The target is an antibiotic biosynthesis monooxygenase from Actinomycetota, possibly one domain of it. The binder is a nanobody, which reaches its target through three loops: CDR1, CDR2 and CDR3. Both the structures and the outcomes below are computed, not measured; a structure prediction model supplies the expected effects, and real binding may differ. Residues are numbered sequentially along each chain shown.

Target sequence: MSEQGGPLFLVVTIKPRPDKRAEAEAQLQSMRRHTLEEPGCVFMHLVQPEDDPDNWVMLEMFRSRAAWNEHMRQPYNTEGNKILEDLLREPSDLRFLTEK

Starting design: QVQLVESGGGPVEAGGSLRLSCAASGRTSYIRNIAWFRQAPGKEREFLSVLLVLLDETSIADSVKGRFTMSRDPAKITVYLQMNGLKPEDTAVYYCAARHVFIIDGPGNEKKYDDWGQGTQVTVSS

A model of the two together, with the target as the first chain:
């Protein structure tokens, strides 16, 4: 169930293939740059855990669930996900969080 | 590593109704799109409907619009295909399929689906 009006946070775990890390990073940063221009996107940070260098995390905040739904419809996101399919070891894991 | 199991098929008289179920298990958190297809004897698989899991939205192919509807159990990764006004031409094996990449366009490309059920037979007699 979606909650309108409240901010939506995501922690997205991303598992790049070892031989595709540079390509995966470039693709993710391209998608991030486009997403940051959306009025509903507050932040996106592609980060790497200090104790888990083989996996990355995208930290995301959107102004609402509806803003995130609109983001998911954008061509750069849908086409980017197709490109990422060949660059990742497995599908990314999306964890939705709401503010306490 | 997603398993899909269809159920609810069987014989039905023309004009009748059936409700198909597709139960998903395994790594169900990977599922981004889940779709219904059918294959009649001697024909290619035909796309019927898709659920866009992350948006909780469904769409249905024009050929069955108004007769078939897709829905899901909000508590489970189980999707349904409600089939009304069945015709002999609807006789086919019905499949569910799952795709691990979120896309909105082109849901009918069967080659892009990662996991397939074994199918359930629907037989519509006149």
């Amino acid at each position: 169930m979606s909650e309108q009006g409240g901010p939506l946070f995501l922690v997205v775990t991303i598992k790049p293939r070892p031989d595709k890390r540079a390509e995966a990073e470039a693709q993710l940063q391209s998608m991030r740059r486009h997403t940051l221009e959306e009025p509903g996107c507050v932040f996106m940070h592609l980060v790497q855990p200090e104790d888990d260098p083989d996996n990355w995390v995208m930290l995301e905040m959107f102004r609402s669930r509806a803003a995130w739904n609109e983001h998911m419809r954008q061509p750069y996101n849908t086409e980017g996900n197709k490109i990422l399919e060949d660059l990742l070891r497995e599908p990314s894991d999306l964890r939705f969080l709401t503010e306490k | 590593q997603v398993q899909l199991v269809e159920s609810g098929g069987g014989p039905v008289e023309a004009g009748g109704s059936l409700r198909l179920s597709c139960a998903a298990s395994g790594r169900t958190s990977y599922i981004r799109n889940i779709a219904w297809f059918r294959q009649a004897p001697g024909k290619e698989r035909e796309f019927l409907s898709v659920l866009l899991v992350l948006l909780d939205e469904t769409s249905i192919a024009d050929s069955v619009k108004g007769r078939f509807t897709m829905s899901r159990d909000p508590a489970k990764i189980t999707v349904y295909l409600q089939m009304n006004g069945l015709k002999p031409e609807d006789t086919a094996v019905y499949y569910c399929a799952a795709r691990h990449v979120f896309i909105i366009d082109g849901p009918g490309n069967e080659k892009k689906y990662d996991d397939w059920g074994q199918g359930t037979q629907v037989t519509v007699s006149s």

In the starting pose, CDR1 sat over the target's 90–92 loop. There Arg27 formed a salt bridge with target Glu90, Tyr30 hydrogen-bonded to Glu90 and packed against it and Pro91, and Arg32 hydrogen-bonded to the backbone of Ser92. In CDR2, Leu54 rested on target Trp68 and Leu94, Leu55 covered Asn69, Met72 and Arg73, and Glu57 paired with Arg73. CDR3 ran along the target's helices: Arg99 paired with Glu85, Phe102 sat on Met72, and Ile104 lay on Arg73 and Thr78. Some like charges also sat close together, including the binder's Lys112 near target Lys82. Each round tried a swap, or several at once, on the best design so far.

### Round 1: p.Lys112Glu

The entry for p.Lys112Glu lists its predicted effect on binding as null, so the best design so far stayed as it was. This CDR3 swap replaced a positive charge near target Lys82 with a negative one, but Glu112 made only marginal contact with Lys82. Meanwhile the binder's Asp105 lost its own salt bridge to that lysine. Perhaps the relief of repulsion and the lost bridge roughly cancelled.

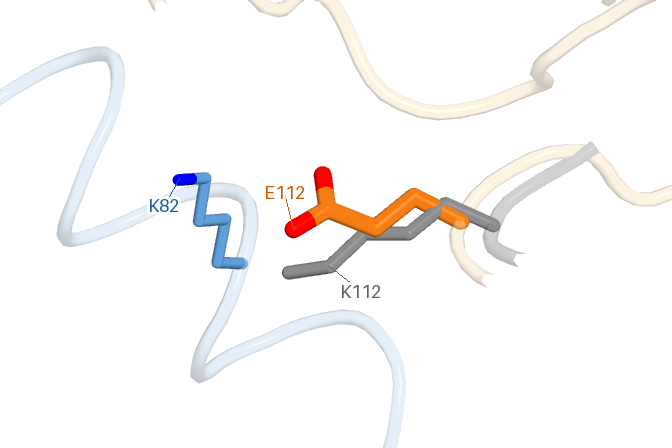
Close-up of p.Lys112Glu, with the old side chain in gray, the new one in orange and target Lys82 in blue. Dashes in these pictures mark polar contacts in a single prediction; the text goes by what most predictions agree on, which may be fewer bonds.

### Round 2: p.Leu55Phe

The binder with p.Leu55Phe was predicted to underperform the best design so far, and the swap was dropped. In CDR2, Phe55 kept Leu55's contacts with target Asn69, Met72 and Arg73 and added Trp68. In CDR3, however, Ile104 lost Thr78 and Asp105 lost its salt bridge with Lys82. The bulkier ring may have cost more nearby than it gained.

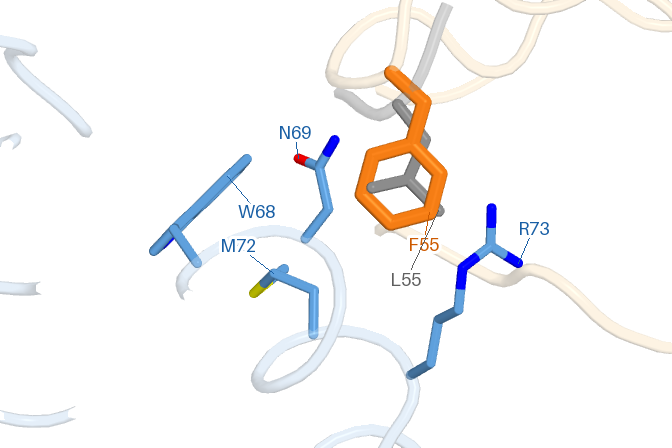
Close-up of p.Leu55Phe beside target Trp68, Asn69, Met72 and Arg73.

### Round 3: p.Tyr30Asn + p.Leu54Ala + p.Ile104Leu + p.Asp114Glu

The annotation for p.Tyr30Asn + p.Leu54Ala + p.Ile104Leu + p.Asp114Glu reads: probably a much worse binder. It was not kept. Before the swaps, Tyr30 held target Glu90 and Pro91, Leu54 covered Trp68 and Leu94, Ile104 covered Arg73 and Thr78, and Asp114 sat near the like-charged Glu85. The model could not place the new complex reliably, so no new contacts can be read. Losing large side chains at 30 and 54 may have hurt, but the four effects cannot be separated.

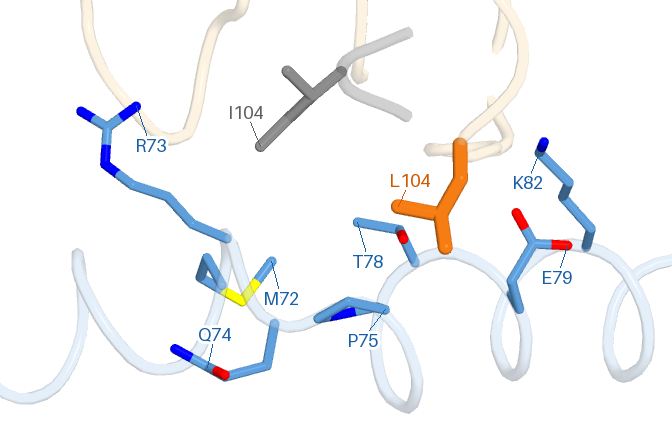
Close-up of p.Ile104Leu, laid onto the earlier design's pose, near target Met72, Arg73, Gln74, Pro75, Thr78, Glu79 and Lys82.

### Round 4: p.Leu54Thr

With p.Leu54Thr, the overall complex was predicted to be far more loosely bound, and the best design so far was retained. This single swap tested the CDR2 position that rested on target Trp68 and Leu94. No trustworthy placement came back for the variant. Threonine is smaller and more polar than leucine, which probably suits this greasy patch poorly.

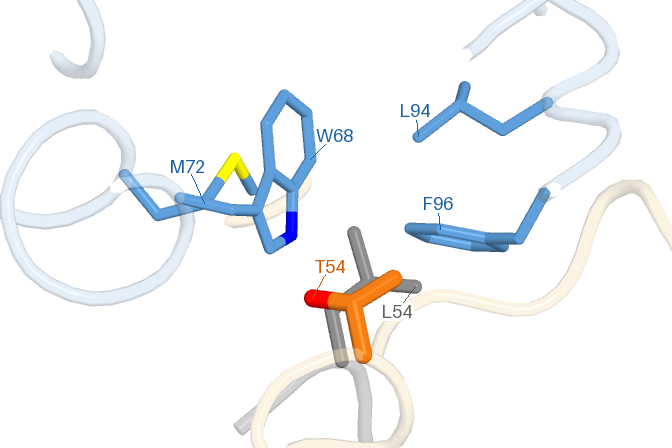
Close-up of p.Leu54Thr with target Trp68, Met72, Leu94 and Phe96.

### Round 5: p.Tyr30Trp

Once the p.Tyr30Trp variant was adopted, the binder was predicted to bind the target more tightly, and it became the best design so far. Tyr30 in CDR1 had both hydrogen-bonded to target Glu90 and packed on Glu90 and Pro91. Trp30 gave up the hydrogen bond but kept the packing. Its larger aromatic surface may more than repay the loss.

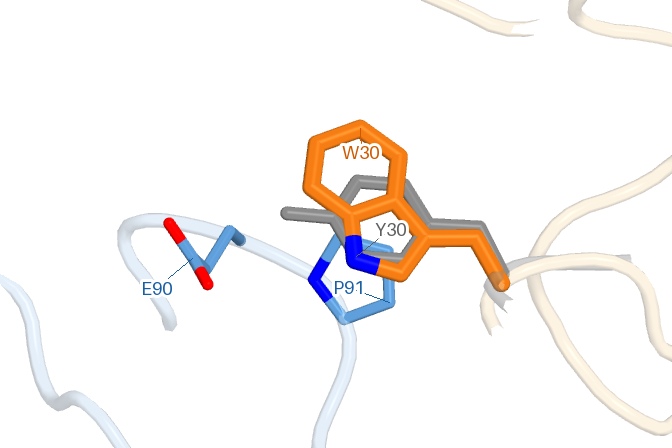
Close-up of p.Tyr30Trp against target Glu90 and Pro91.

### Round 6: p.Leu55Asp

The entry for p.Leu55Asp lists its predicted effect on binding as strongly unfavorable, and the swap was rejected. Leu55 had covered target Asn69, Met72 and Arg73. The variant gave no dependable pose, so Asp55's contacts are unknown. An acid might have paired with Arg73, but any such gain evidently did not make up for putting a charge where a greasy side chain had been.

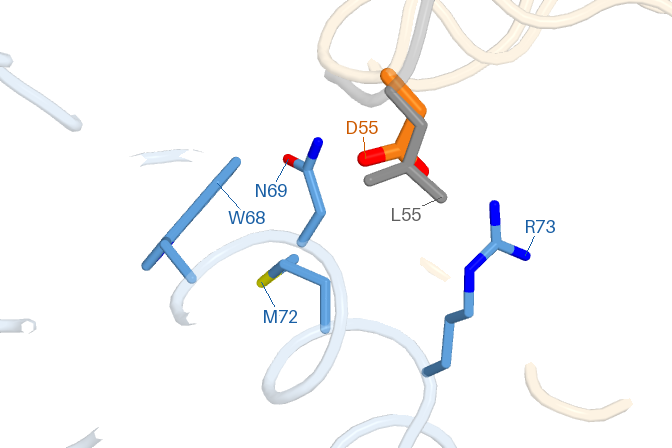
Close-up of p.Leu55Asp, laid onto the earlier design's pose, with target Trp68, Asn69, Met72 and Arg73.

### Round 7: p.Ile104Arg

The binder with p.Ile104Arg was predicted to fall far short of the best design so far, which was left unchanged. Ile104 in CDR3 had packed on target Arg73 and Thr78; Arg104 instead placed a second positive charge close to Arg73. Elsewhere, Ser29 gained a hydrogen bond to Asp93, Leu54 gained contact with Leu94, and Asp105 moved away from the like-charged Glu79. Repulsion at Arg73 probably outweighed these gains.

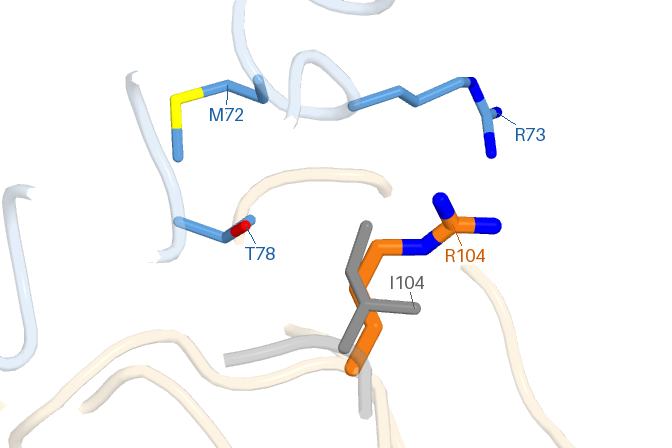
Close-up of p.Ile104Arg near target Met72, Arg73 and Thr78.

### Round 8: p.Glu57Val

The annotation for p.Glu57Val reads: probably a much worse binder. The swap was discarded. Glu57 in CDR2 had formed a salt bridge with target Arg73. Valine has no charge and cannot form one, which is the likely reason for the drop, although the variant's own pose was too uncertain to read.

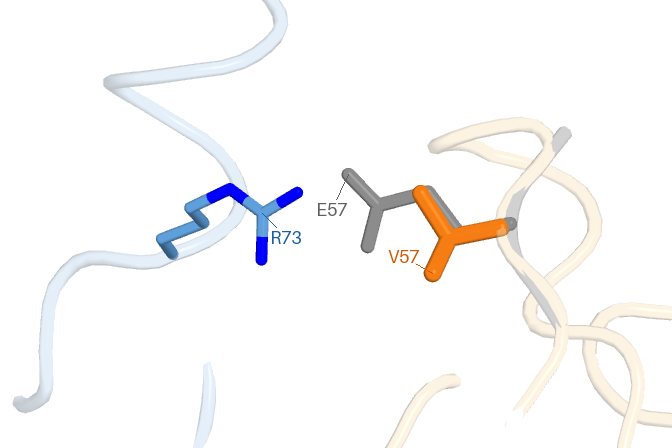
Close-up of p.Glu57Val, laid onto the earlier design's pose, with target Arg73.

### Round 9: p.Trp30Tyr + p.Gly108Ala

With p.Trp30Tyr + p.Gly108Ala, the overall complex was predicted to be more loosely bound, so Trp30 and Gly108 stayed. Tyr30 recovered the hydrogen bond to target Glu90 but packed only on Pro91, where Trp30 had packed on both. Residue 108 in CDR3 had no steady target contact in either form. The result agrees with round 5 in favoring the larger aromatic at 30, though a contribution from Ala108 cannot be excluded.

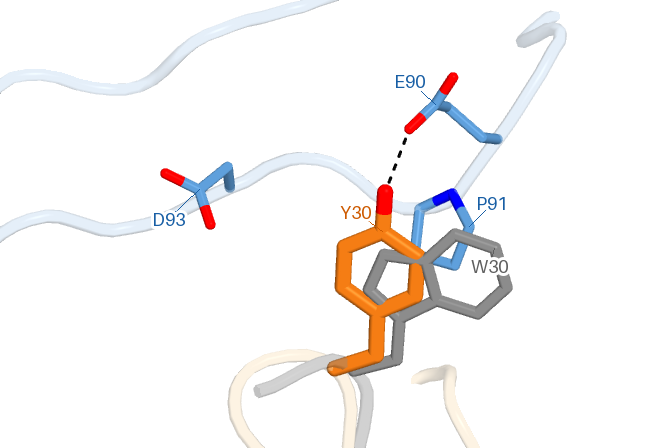
Close-up of p.Trp30Tyr near target Glu90, Pro91 and Asp93.

### Round 10: p.Leu54Met + p.Val101Leu

Once the p.Leu54Met + p.Val101Leu variant was modelled, the binder was predicted to bind the target far more loosely, and neither swap was carried forward. Leu54 had packed on target Trp68. Met54 packed on Met72 and Phe96 instead, while its backbone hydrogen-bonded to Trp68. Leu101 kept Val101's contacts with Asn81 and Glu85 and added Lys82. Ser29 and Arg32 also gained hydrogen bonds, to Asp93 and Ser92, while Ile104 lost Thr78. These contacts do not explain so large a drop.

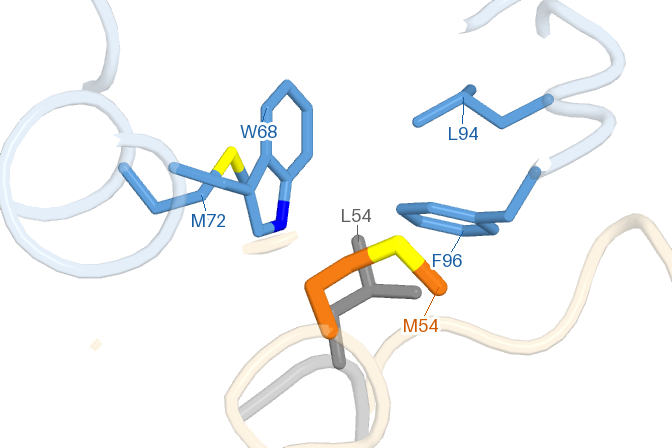
Close-up of p.Leu54Met with target Trp68, Met72, Leu94 and Phe96.

### Round 11: p.Arg27Lys + p.Trp30Phe + p.Leu54Arg + p.Leu55Asn

The entry for p.Arg27Lys + p.Trp30Phe + p.Leu54Arg + p.Leu55Asn lists its predicted effect on binding as strongly unfavorable. The best design so far stood. In it, Arg27 only grazed target Glu90, Trp30 packed on Glu90 and Pro91, Leu54 on Trp68, and Leu55 on Asn69, Met72 and Arg73. The variant had no reliable pose. Polar or charged side chains at 54 and 55 are plausible culprits, but the round does not isolate them.

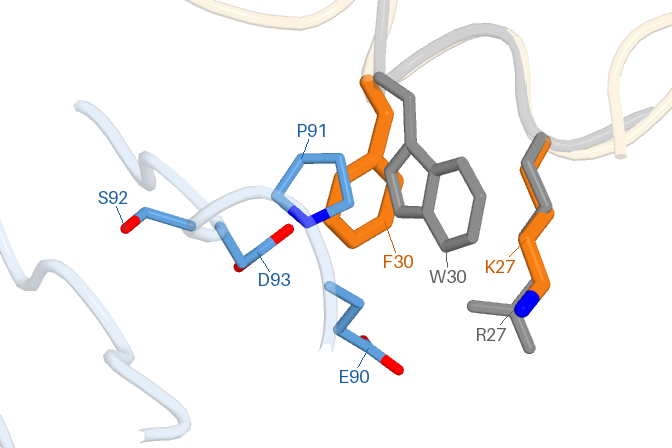
Close-up of p.Trp30Phe and p.Arg27Lys, laid onto the earlier design's pose, with target Glu90, Pro91, Ser92 and Asp93.

### Round 12: p.Phe102Tyr

The binder with p.Phe102Tyr was predicted to underperform the best design so far, so Phe102 remained. Phe102 in CDR3 packed on target Met72. Tyr102 kept that contact, added Thr78, and hydrogen-bonded to Met72's backbone, while Leu54 gained Phe96. On contacts alone this looks like an improvement, so they do not account for the result.

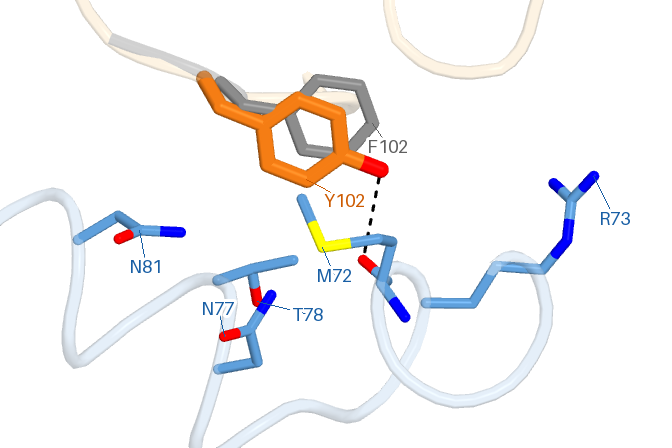
Close-up of p.Phe102Tyr near target Met72, Arg73, Asn77, Thr78 and Asn81.

### Round 13: p.Ser29Asn + p.Lys112Glu

The annotation for p.Ser29Asn + p.Lys112Glu reads: probably a better binder. Both swaps were carried forward. In CDR1, Ser29 had only grazed target Asp93, while Asn29 hydrogen-bonded to it. Glu112 made no steady contact but removed the like charge near Lys82, and Asp105 no longer crowded Glu79. Since p.Lys112Glu alone looked neutral in round 1, Asn29 may matter more, though that earlier test used a different background.

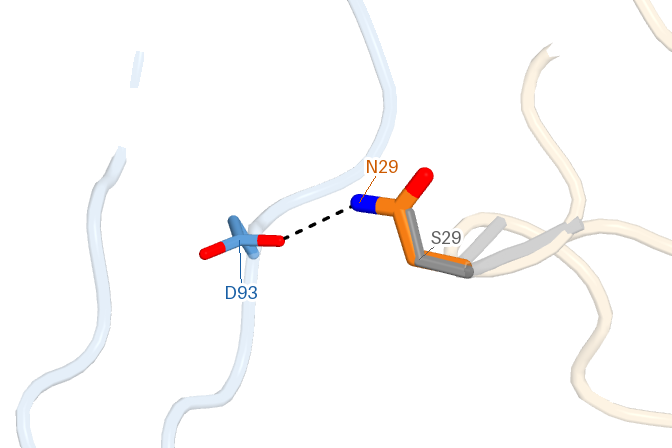
Close-up of p.Ser29Asn with target Asp93.

### Round 14: p.Leu52Tyr + p.Leu54Tyr + p.Pro107Val + p.Asn109Asp

With p.Leu52Tyr + p.Leu54Tyr + p.Pro107Val + p.Asn109Asp, the overall complex was predicted to be more tightly bound, and all four swaps were kept. Tyr54 held Leu54's contacts with target Trp68 and Leu94 and added Phe96, an aromatic surface that plausibly suits tyrosine. Phe102 gained Thr78, while Leu55 lost Arg73 and Ile104 lost Thr78. Positions 52, 107 and 109 had no steady target contact before or after, yet their share in the gain remains unknown.

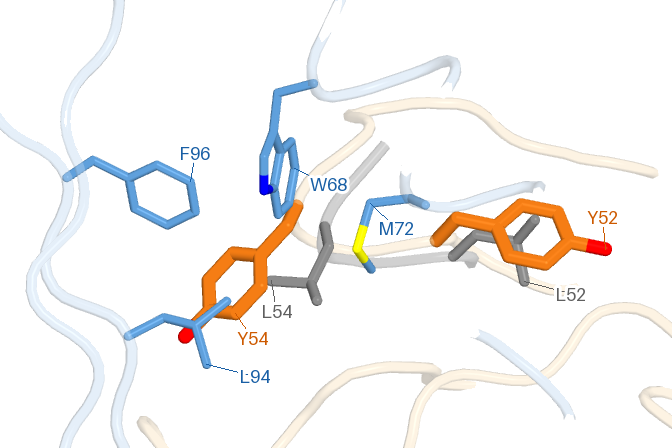
Close-up of p.Leu54Tyr and p.Leu52Tyr near target Trp68, Met72, Leu94 and Phe96.

### Round 15: p.Arg27His + p.Asn29Leu + p.Ile104Val + p.Asp114Arg

Once the p.Arg27His + p.Asn29Leu + p.Ile104Val + p.Asp114Arg variant was modelled, the binder was predicted to bind the target far more loosely, and it was set aside. His27 lost Arg27's salt bridge with target Glu90, Leu29 lost Asn29's hydrogen bond to Asp93, and Val104 only brushed Met72, Arg73 and Thr78. Arg114 turned a like-charge clash with Glu85 into a salt bridge. The CDR1 losses probably outweighed that, but no single swap can be blamed.

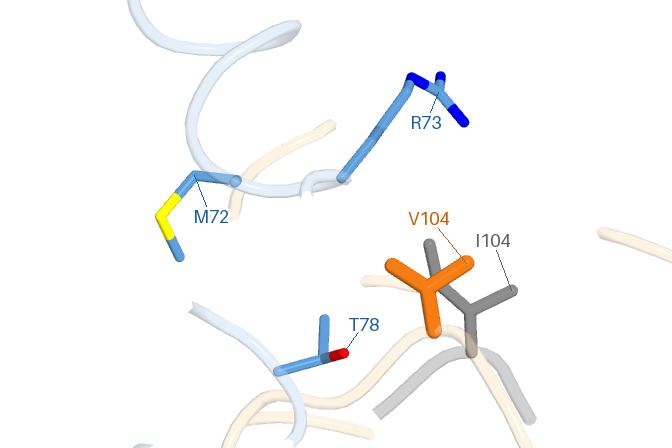
Close-up of p.Ile104Val with target Met72, Arg73 and Thr78.

### Round 16: p.Tyr54Lys + p.Ile104Asn

The entry for p.Tyr54Lys + p.Ile104Asn lists its predicted effect on binding as strongly unfavorable, and both swaps were refused. Tyr54 had covered target Trp68, Leu94 and Phe96, and Ile104 had packed on Arg73. The new complex could not be placed with confidence. A charge at 54 and a polar group at 104 both seem ill suited to those surroundings, but their effects are not separated.

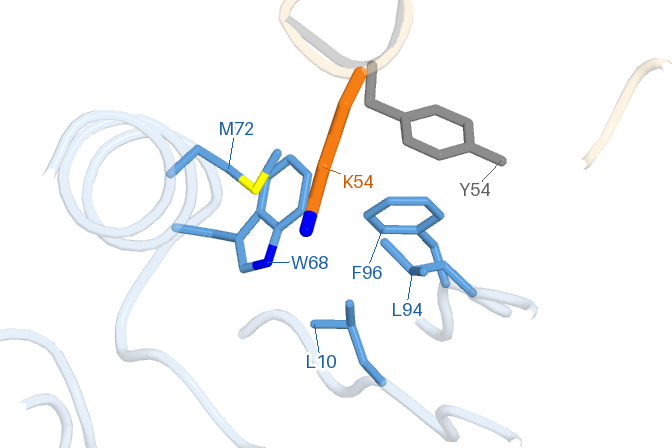
Close-up of p.Tyr54Lys, laid onto the earlier design's pose, with target Leu10, Trp68, Met72, Leu94 and Phe96.

### Round 17: p.Arg32Met + p.Tyr54Val + p.Leu55Thr + p.Ile103Val

The binder with p.Arg32Met + p.Tyr54Val + p.Leu55Thr + p.Ile103Val was predicted to fall far short of the best design so far, and it was not adopted. Met32 lost the hydrogen bond to the backbone of target Ser92. Val54 kept only Trp68, Thr55 kept only Asn69, and Val103 still packed on Lys82. Lost contact area in CDR2 is a likely factor, in a share that cannot be fixed.

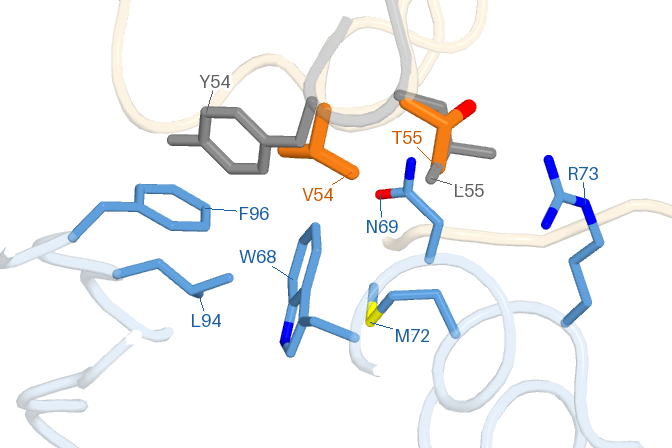
Close-up of p.Tyr54Val and p.Leu55Thr near target Trp68, Asn69, Met72, Arg73, Leu94 and Phe96.

### The final design

The overall best was therefore the round 14 design, predicted to bind far better than the start. It carries p.Ser29Asn, p.Tyr30Trp, p.Leu52Tyr, p.Leu54Tyr, p.Pro107Val, p.Asn109Asp and p.Lys112Glu. In its final pose, Glu112 forms a salt bridge with target Lys82.

Final design: QVQLVESGGGPVEAGGSLRLSCAASGRTNWIRNIAWFRQAPGKEREFLSVLYVYLDETSIADSVKGRFTMSRDPAKITVYLQMNGLKPEDTAVYYCAARHVFIIDGVGDEKEYDDWGQGTQVTVSS

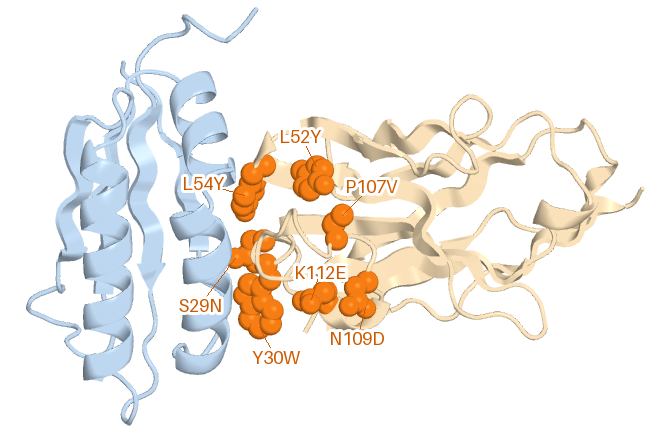
The whole final complex, with the target in pale blue, the binder in pale orange and the side chains that differ from the start as orange spheres.

### What this target wants from a binder

The predictions favor a large aromatic at binder position 30, against target Glu90 and Pro91: tryptophan beat tyrosine directly. They also favor a broad, greasy side chain at 54, over Trp68, Leu94 and Phe96. Leucine worked and tyrosine came with a gain, while threonine alone failed badly. Greasiness may not be enough, since methionine and valine appeared in failed combinations.

Position 55 favors leucine: phenylalanine was worse and aspartate much worse. Position 57 needs its acid, which pairs with target Arg73. Position 104 favors isoleucine and should avoid a positive charge near Arg73. Position 102 favors phenylalanine, even though tyrosine appeared to make more contacts.

Other lessons are less certain, because the swaps came in groups. Asparagine at 29, facing Asp93, is promising. Arginine at 27 and 32, facing Glu90 and the Ser92 backbone, looks worth keeping. Glutamate at 112 looks harmless at least. Above all, the predictions warn against polar or charged side chains at 54 and 55, and against judging a swap by its new contacts alone.